# Reading a nanobody interface with YutE

The starting design is a 117-residue nanobody that sits against a largely helical face of YutE, a bacterial HEPN domain protein.

Target sequence: MIDKTLVRNKLKKLEQYVEELKNIRELSFEEFQKNIVIKRFIERNLELAIQQMIDVCKHIVSRLNLREPNSYADCFEILGEKRIVSEENLEKYKNMAKFRNLLIHIYDTVSDKIVFEIFKDNLSDFDSFIEEIKKAFNL

Starting nanobody: EVQLVESGGGLVQPGGSLTLSCAASGFTISDNLMAWYRQAPGKKRELVAFIWGENFISYMDSVKGRFTISRDNAKNSVYLQMNSLRAEDTAVYYCAAISYDTGRESWGQGTLVTVSS

A model of the two together, with the target as the first chain:
């Protein structure tokens, strides 16, 4: 049995981090690269949002005694196998896990381009995850 | 054993075309971000292009529209199609992989591209 209070709190934090990002959406890549304050804010909020997703996934897998994940992306695969998250969105969540690991290991132009891409085009994936977890566990 | 082997480099005239290949062994390219870097004599190594996830692709500005990165997961290989080559593109080109799960960086030995009359 999952800890619903713990999951609700993590989804609230996730939602907060994403809303903060949505408030700064009109930004060019050059503006993103030149403004270290905005860049660090976007990087940090994306990292924190994805960490909440991973923490929720690990909690569910552990509490339901599901198979041991081989990676963060595999954790979301497990949720897909159990139909906790939709097949349509599964690859999007796995890509967020991959992105988070790239953020930790890449510190150059590659990371800048990936961060900006996720910020511009993929914030709604976080909303989808929140909705699917709330639905699956009546939160 | 993890290996990346580049091929396809050579001498080409300005305006010409060349296709670089990077064959990976010891790991699956779909579990990695795959990138091409280049290093001209006396210059720092610079990112040229990368591909990750479900075909997220990016290029440095100076090659955009001229170079195309692609991958073939079945052949475990990554390619760089280089068109409209210029003298400034002369460099050793390196294939690189960064593991999503561990952050492990893997590099090939490089292949020389020379653009000269």
């Amino acid at each position: 049995m999952i800890d619903k209070t713990l999951v609700r709190n993590k989804l609230k934090k996730l939602e907060q981090y994403v809303e903060e990002l949505k408030n700064i959406r009109e930004l060019s890549f050059e503006e993103f690269q030149k403004n270290i304050v905005i860049k660090r804010f976007i990087e940090r909020n994306l990292e924190l949002a994805i960490q909440q997703m991973i923490d929720v996934c690990k909690h569910i897998v552990s509490r339901l005694n599901l198979r041991e994940p081989n990676s963060y992306a595999d954790c979301f695969e497990i949720l897909g196998e159990k139909r906790i998250v939709s097949e349509e969105n599964l690859e999007k969540y796995k890509n967020m896990a991959k992105f988070r690991n790239l953020l930790i290991h890449i510190y150059d132009t590659v990371s800048d381009k990936i961060v900006f891409e996720i910020f511009k085009d993929n914030l709604s994936d976080f909303d989808s995850f929140i909705e699917e977890i709330k639905k699956a566990f009546n939160l | 054993e993890v290996q990346l082997v580049e091929s396809g480099g050579g001498l080409v005239q300005p305006g010409g075309s060349l296709t670089l290949s990077c064959a990976a062994s010891g790991f699956t390219i779909s579990d990695n971000l795959m990138a091409w870097y280049r290093q001209a004599p006396g210059k720092k190594r610079e990112l040229v292009a990368f591909i990750w996830g479900e075909n997220f692709i990016s290029y440095m500005d100076s090659v955009k529209g001229r170079f195309t990165i692609s991958r073939d997961n079945a052949k475990n290989s990554v390619y760089l199609q280089m068109n409209s080559l210029r003298a400034e593109d002369t460099a050793v080109y390196y294939c690189a992989a960064i593991s999503y799960d561990t952050g492990r960086e893997s590099w090939g030995q490089g292949t020389l591209v020379t653009v000269s009359s």

Numbering runs sequentially along each chain, with no antibody scheme. The binder's L33 in CDR1, L47 in the framework, and F50 and W52 in CDR2 cover a patch that includes target F99, L102, V110 and I114. From CDR3, I98 meets target I106 and Y100 meets target K98 and L102. All structures and binding effects here, however plausible, are computed and have not been measured.

## Y100N/D101A

Binder Y100 rests on target K98 and L102 and makes a backbone hydrogen bond to target N101, while binder D101 grazes target S71 and N101. Imagine a mutant differing only by Y100N/D101A. How would its affinity compare?

It is predicted to be far lower, and no reliable pose emerges. Losing the aromatic ring may contribute, though this mutant cannot separate the two mutations.

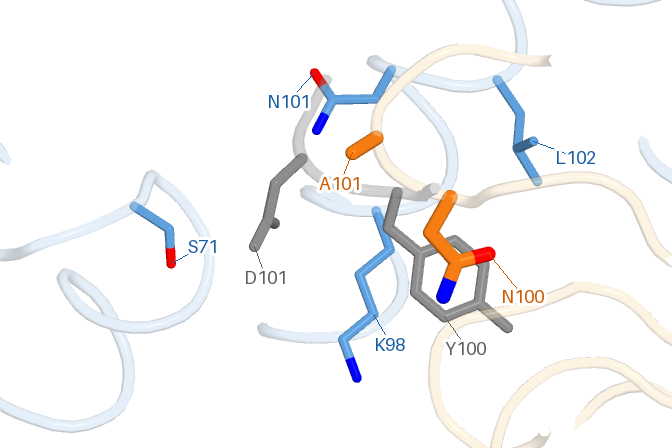
Y100N/D101A beside target S71, K98, N101 and L102, with old side chains gray, new ones orange and target residues blue. Throughout, dashed lines are the polar contacts of just the one model drawn; a bond that most other predictions lack is treated as absent in the text.

## E54H

Binder E54, in CDR2, lies against target E91, bringing two negative charges together. Does E54H enhance binding?

No, predicted binding is about the same. Histidine keeps that contact and adds a backbone hydrogen bond to target N95, while binder L47 loses target T109. Any relief from repulsion appears small or offset elsewhere.

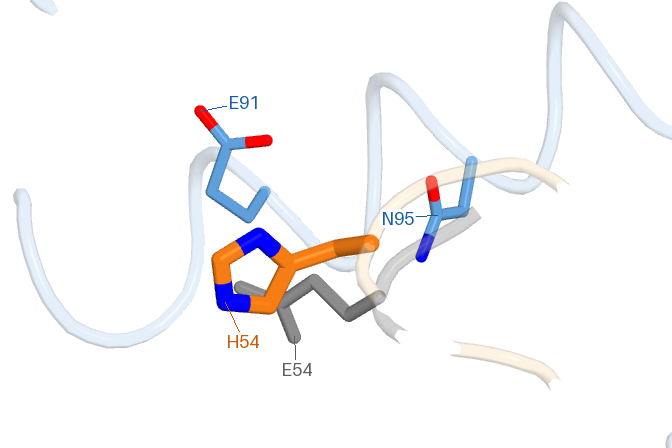
E54H with target E91 and N95.

## S58N/I98Y

Binder S58, in CDR2, just reaches target K113, and binder I98 leans on I106 in a target loop. Gain, loss or no change from S58N/I98Y?

Essentially no change is predicted. Asparagine sits more fully against target K113, and tyrosine keeps the contact with target I106. Both sites seem to have room for a larger side chain.

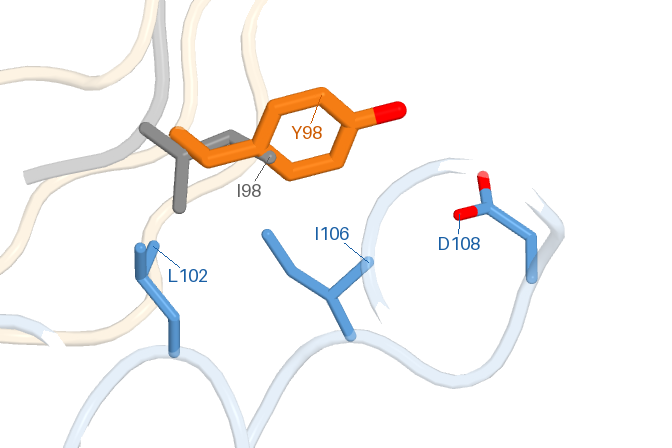
I98Y with target L102, I106 and D108.

## W52N

Binder W52 lies across target F99, L102 and I114. What does W52N do to affinity?

It lowers predicted affinity, and the binder can no longer be placed with confidence. A small polar amide probably cannot cover these hydrophobic residues as the broad indole ring does.

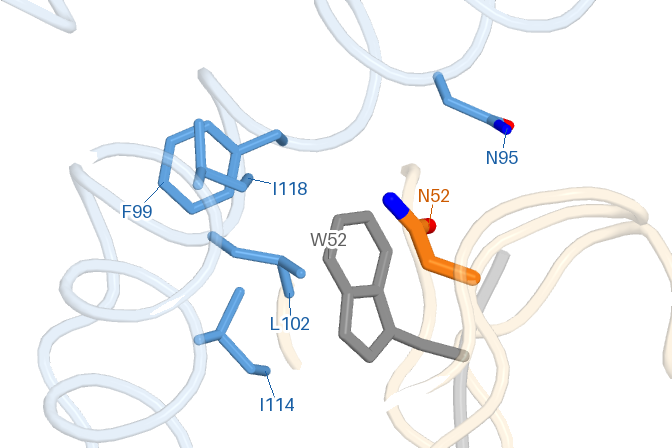
W52N with target N95, F99, L102, I114 and I118.

## S58I

Binder S58 has only a light touch on target K113. Suppose S58I alone separates a mutant from the starting design. How do they compare?

Predicted affinity is comparable, so the starting design is still the current lead. Binder I58 and M60 both settle against target K113, but binder W52 loses target L102, perhaps an even trade.

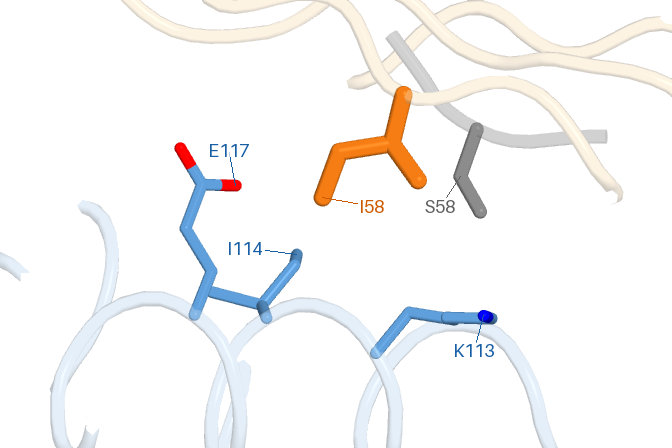
S58I with target K113, I114 and E117.

## M34V

Binder M34, in CDR1, has no lasting contact with the target. Does M34V enhance binding?

Yes, predicted binding improves, and this mutant becomes the current lead. Valine makes no steady contact either, but binder E54 gains a backbone hydrogen bond to target N95, and binder F56 meets target I118 and N122. Binder Y100 loses its backbone bond to target N101. The effect is presumably indirect, with the shorter, branched side chain altering how the nanobody holds its loops.

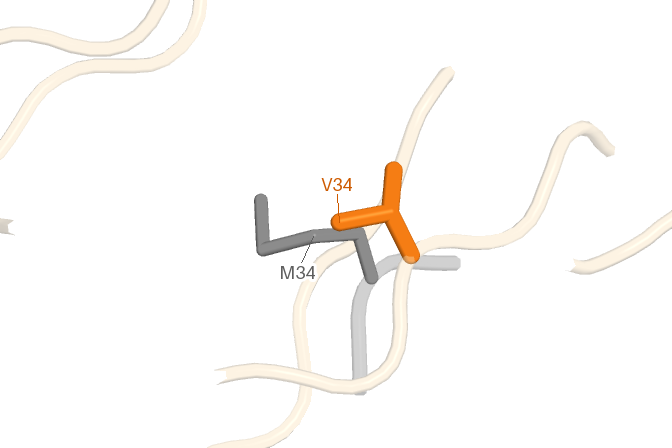
M34V, with no target residue close enough to be drawn.

## Y100L

In the current lead, binder Y100 still rests on target K98 and L102. Gain, loss or no change from Y100L?

A large loss is predicted, with no dependable pose. Leucine is hydrophobic too, which suggests that the site needs something more from tyrosine, such as its reach or its flat ring.

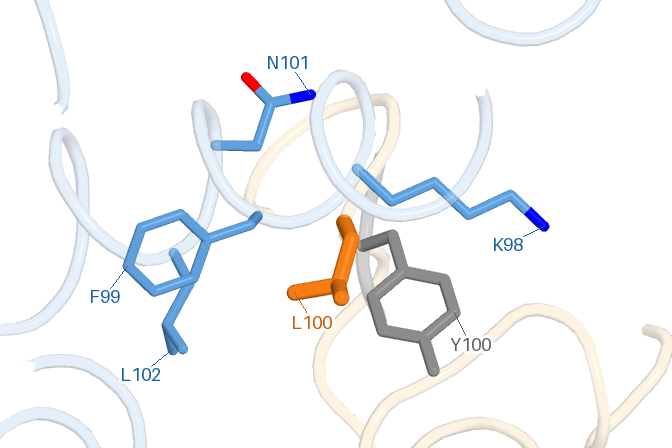
Y100L with target K98, F99, N101 and L102.

## G103N

Binder G103, in CDR3, brushes target H105. What does G103N do to affinity?

It leaves predicted affinity roughly unchanged. Asparagine lies against target H105, binder M60 reaches target T109, and binder Y100 regains its backbone bond to target N101, while binder F56 loses target I118. Added contacts need not make a better design, and glycine stays.

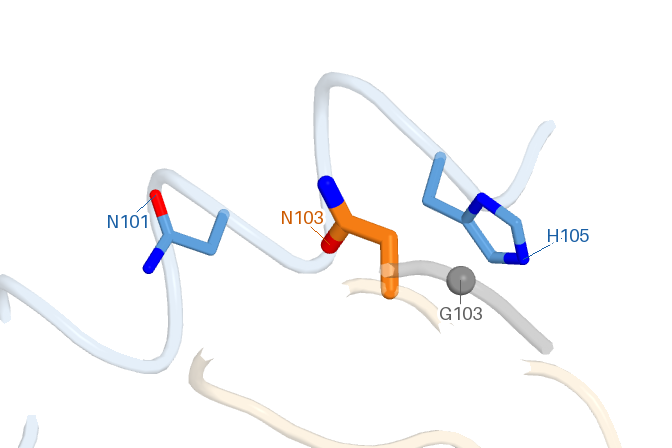
G103N with target N101 and H105.

## S99I/T102A

Binder S99 and T102, both in CDR3, each skim target H105. Imagine the current lead with S99I/T102A. How would its affinity compare?

It is predicted to be far lower, and no trustworthy pose remains. Such faint contacts do not explain the drop. These small polar residues may help shape the loop, but either mutation, or both, could be responsible.

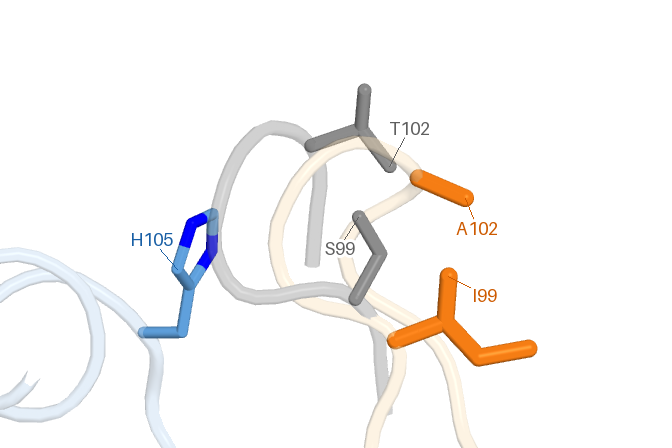
S99I/T102A with target H105.

## L33Y/D101L

In the current lead, binder L33 sits against target L102, and binder D101 makes a backbone hydrogen bond to target H105. Does L33Y/D101L enhance binding?

No, predicted binding falls sharply, and the binder's placement becomes uncertain. Tyrosine may crowd the hydrophobic patch, or leucine may unsettle CDR3. Neither mutation is tried alone, so the cause stays open.

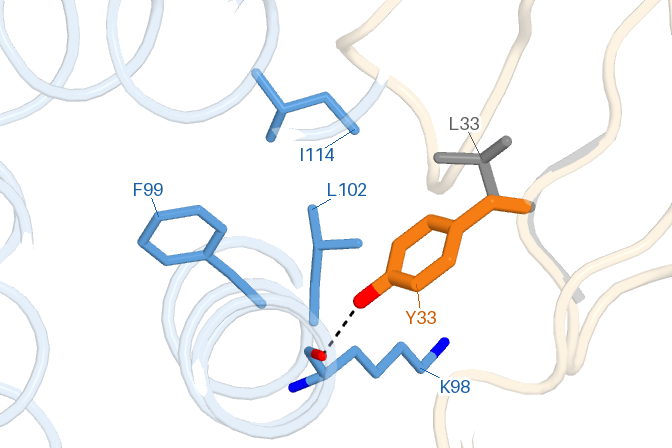
L33Y with target K98, F99, L102 and I114.

## Y100Q

Binder Y100, lying on target K98 and L102, now becomes glutamine. Gain, loss or no change from Y100Q?

The prediction is a large loss, without a reliable pose. Neither a flexible polar side chain nor the earlier aliphatic one substitutes for tyrosine. A likely reason is that its ring offers a broad surface to both the target's leucine and the hydrocarbon stem of its lysine.

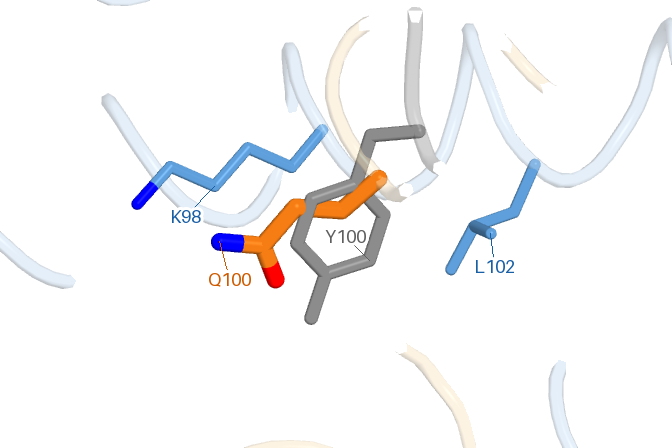
Y100Q with target K98 and L102.

## F56Q

Binder F56, in CDR2, presses against target N95, I118 and N122. What does F56Q do to affinity?

It raises predicted affinity, and F56Q joins M34V in the current lead. Glutamine only grazes target N95, and binder W52 loses target I118, but binder E54 gains a salt bridge with target K98. Replacing a rigid ring at this partly polar site may let CDR2 settle more favorably.

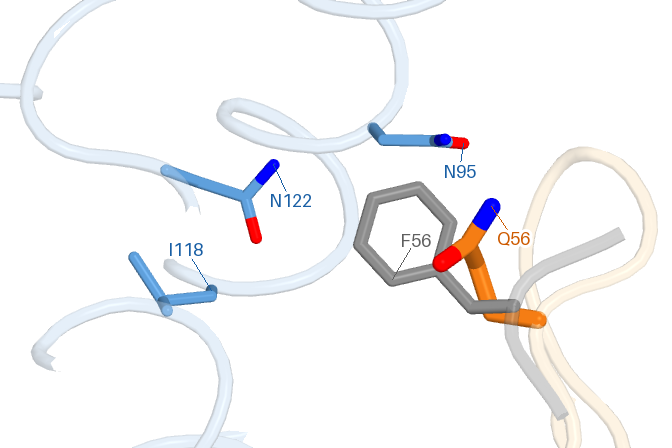
F56Q with target N95, I118 and N122.

## W52M

Binder W52 now covers target N95, F99 and I114. Picture a mutant differing from the current lead only by W52M. How would its affinity compare?

It is predicted to be lower. Methionine keeps only target F99, and the binder shifts: its L33, L47 and S58 pick up target I114, K113 and E117, respectively. Meanwhile binder L47 and F50 lose target V110, and binder E54 loses its backbone bond to target N95. Together with W52N, this suggests that tryptophan's size and shape matter beyond its hydrophobicity.

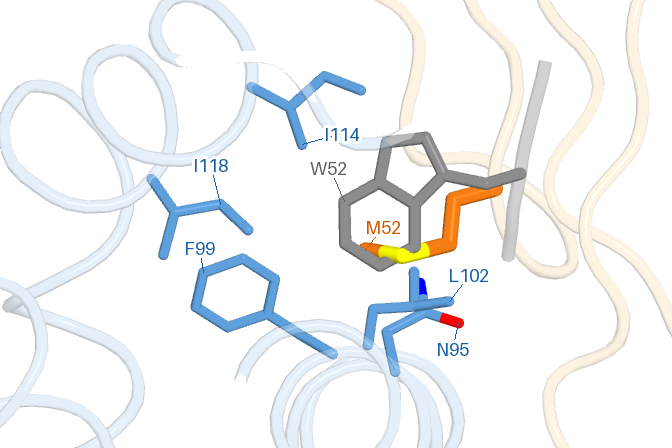
W52M with target N95, F99, L102, I114 and I118.

## E54G/Q56M

Binder E54 touches target N95 and the like-charged E91, with a backbone hydrogen bond to N95 and a salt bridge to target K98. Binder Q56 just reaches target N95. Does E54G/Q56M enhance binding?

Yes, predicted binding improves, and both mutations enter the current lead. Glycine keeps the backbone bond, methionine brushes target N95 and N122, and binder W52 regains target I118. Less repulsion and a better seated tryptophan may outweigh the lost salt bridge. E54H also removed the charge, without a predicted gain, so charge alone is a doubtful explanation, and neither mutation can be singled out.

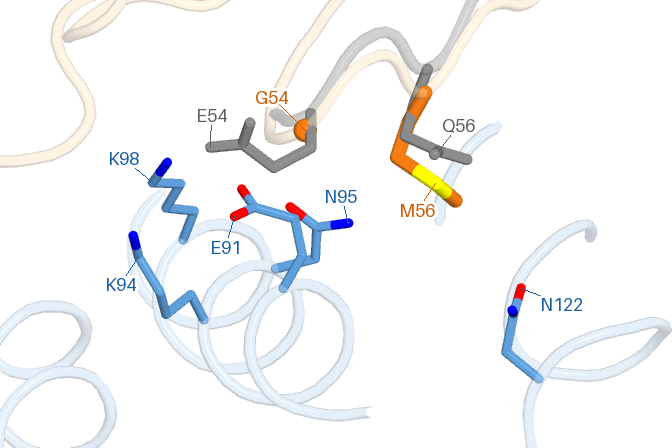
E54G/Q56M with target E91, K94, N95, K98 and N122.

## F50M

Binder F50 rests on target V110, K113 and I114. Gain, loss or no change from F50M?

Little change is predicted, and phenylalanine stays. Methionine touches the same residues, and binder S58 moves onto target K113. A sizeable nonpolar side chain seems sufficient here, even without a ring.

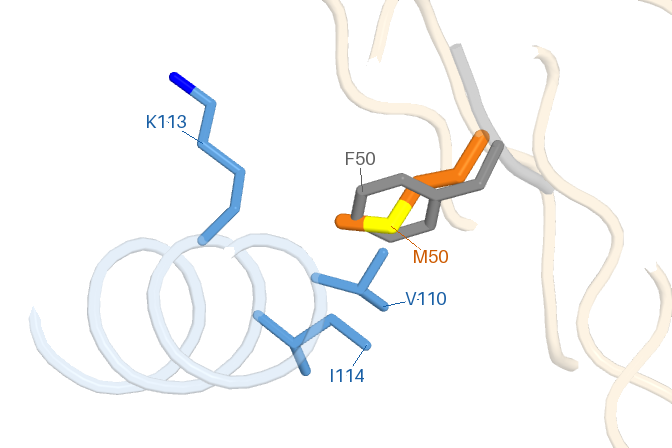
F50M with target V110, K113 and I114.

## M34V/E54G/F56M and what YutE wants

The best design overall differs from the start by M34V/E54G/F56M. It is predicted to bind far better, with a confidently modelled interface.

Final nanobody: EVQLVESGGGLVQPGGSLTLSCAASGFTISDNLVAWYRQAPGKKRELVAFIWGGNMISYMDSVKGRFTISRDNAKNSVYLQMNSLRAEDTAVYYCAAISYDTGRESWGQGTLVTVSS

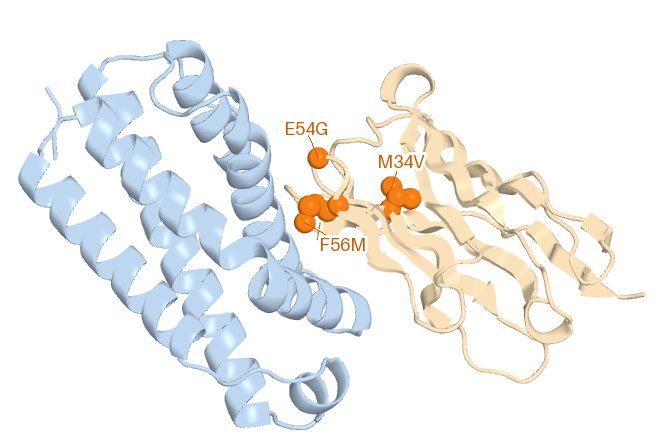
The final complex, with the target pale blue, the binder pale orange and the side chains that differ from the start as orange spheres.

The predictions favor keeping two aromatic anchors: binder W52 across target N95, F99, L102, I114 and I118, and binder Y100 on target K98 and L102. Smaller replacements, whether polar or hydrophobic, fare worse at both. Around them, nonpolar binder residues L33, L47 and F50 surround target V110, with methionine also acceptable at position 50. Binder positions 58 and 98 tolerate the larger side chains tried, without benefit.

Near target E91 and N95, the predictions favor glycine at binder position 54, bonding through its backbone, paired with flexible methionine at 56 in place of a bulky ring. They also favor valine at binder position 34, away from direct contact. They argue against the pairs S99I/T102A and L33Y/D101L, so the cautious choice is to keep binder L33 and the small polar CDR3 residues that flank Y100.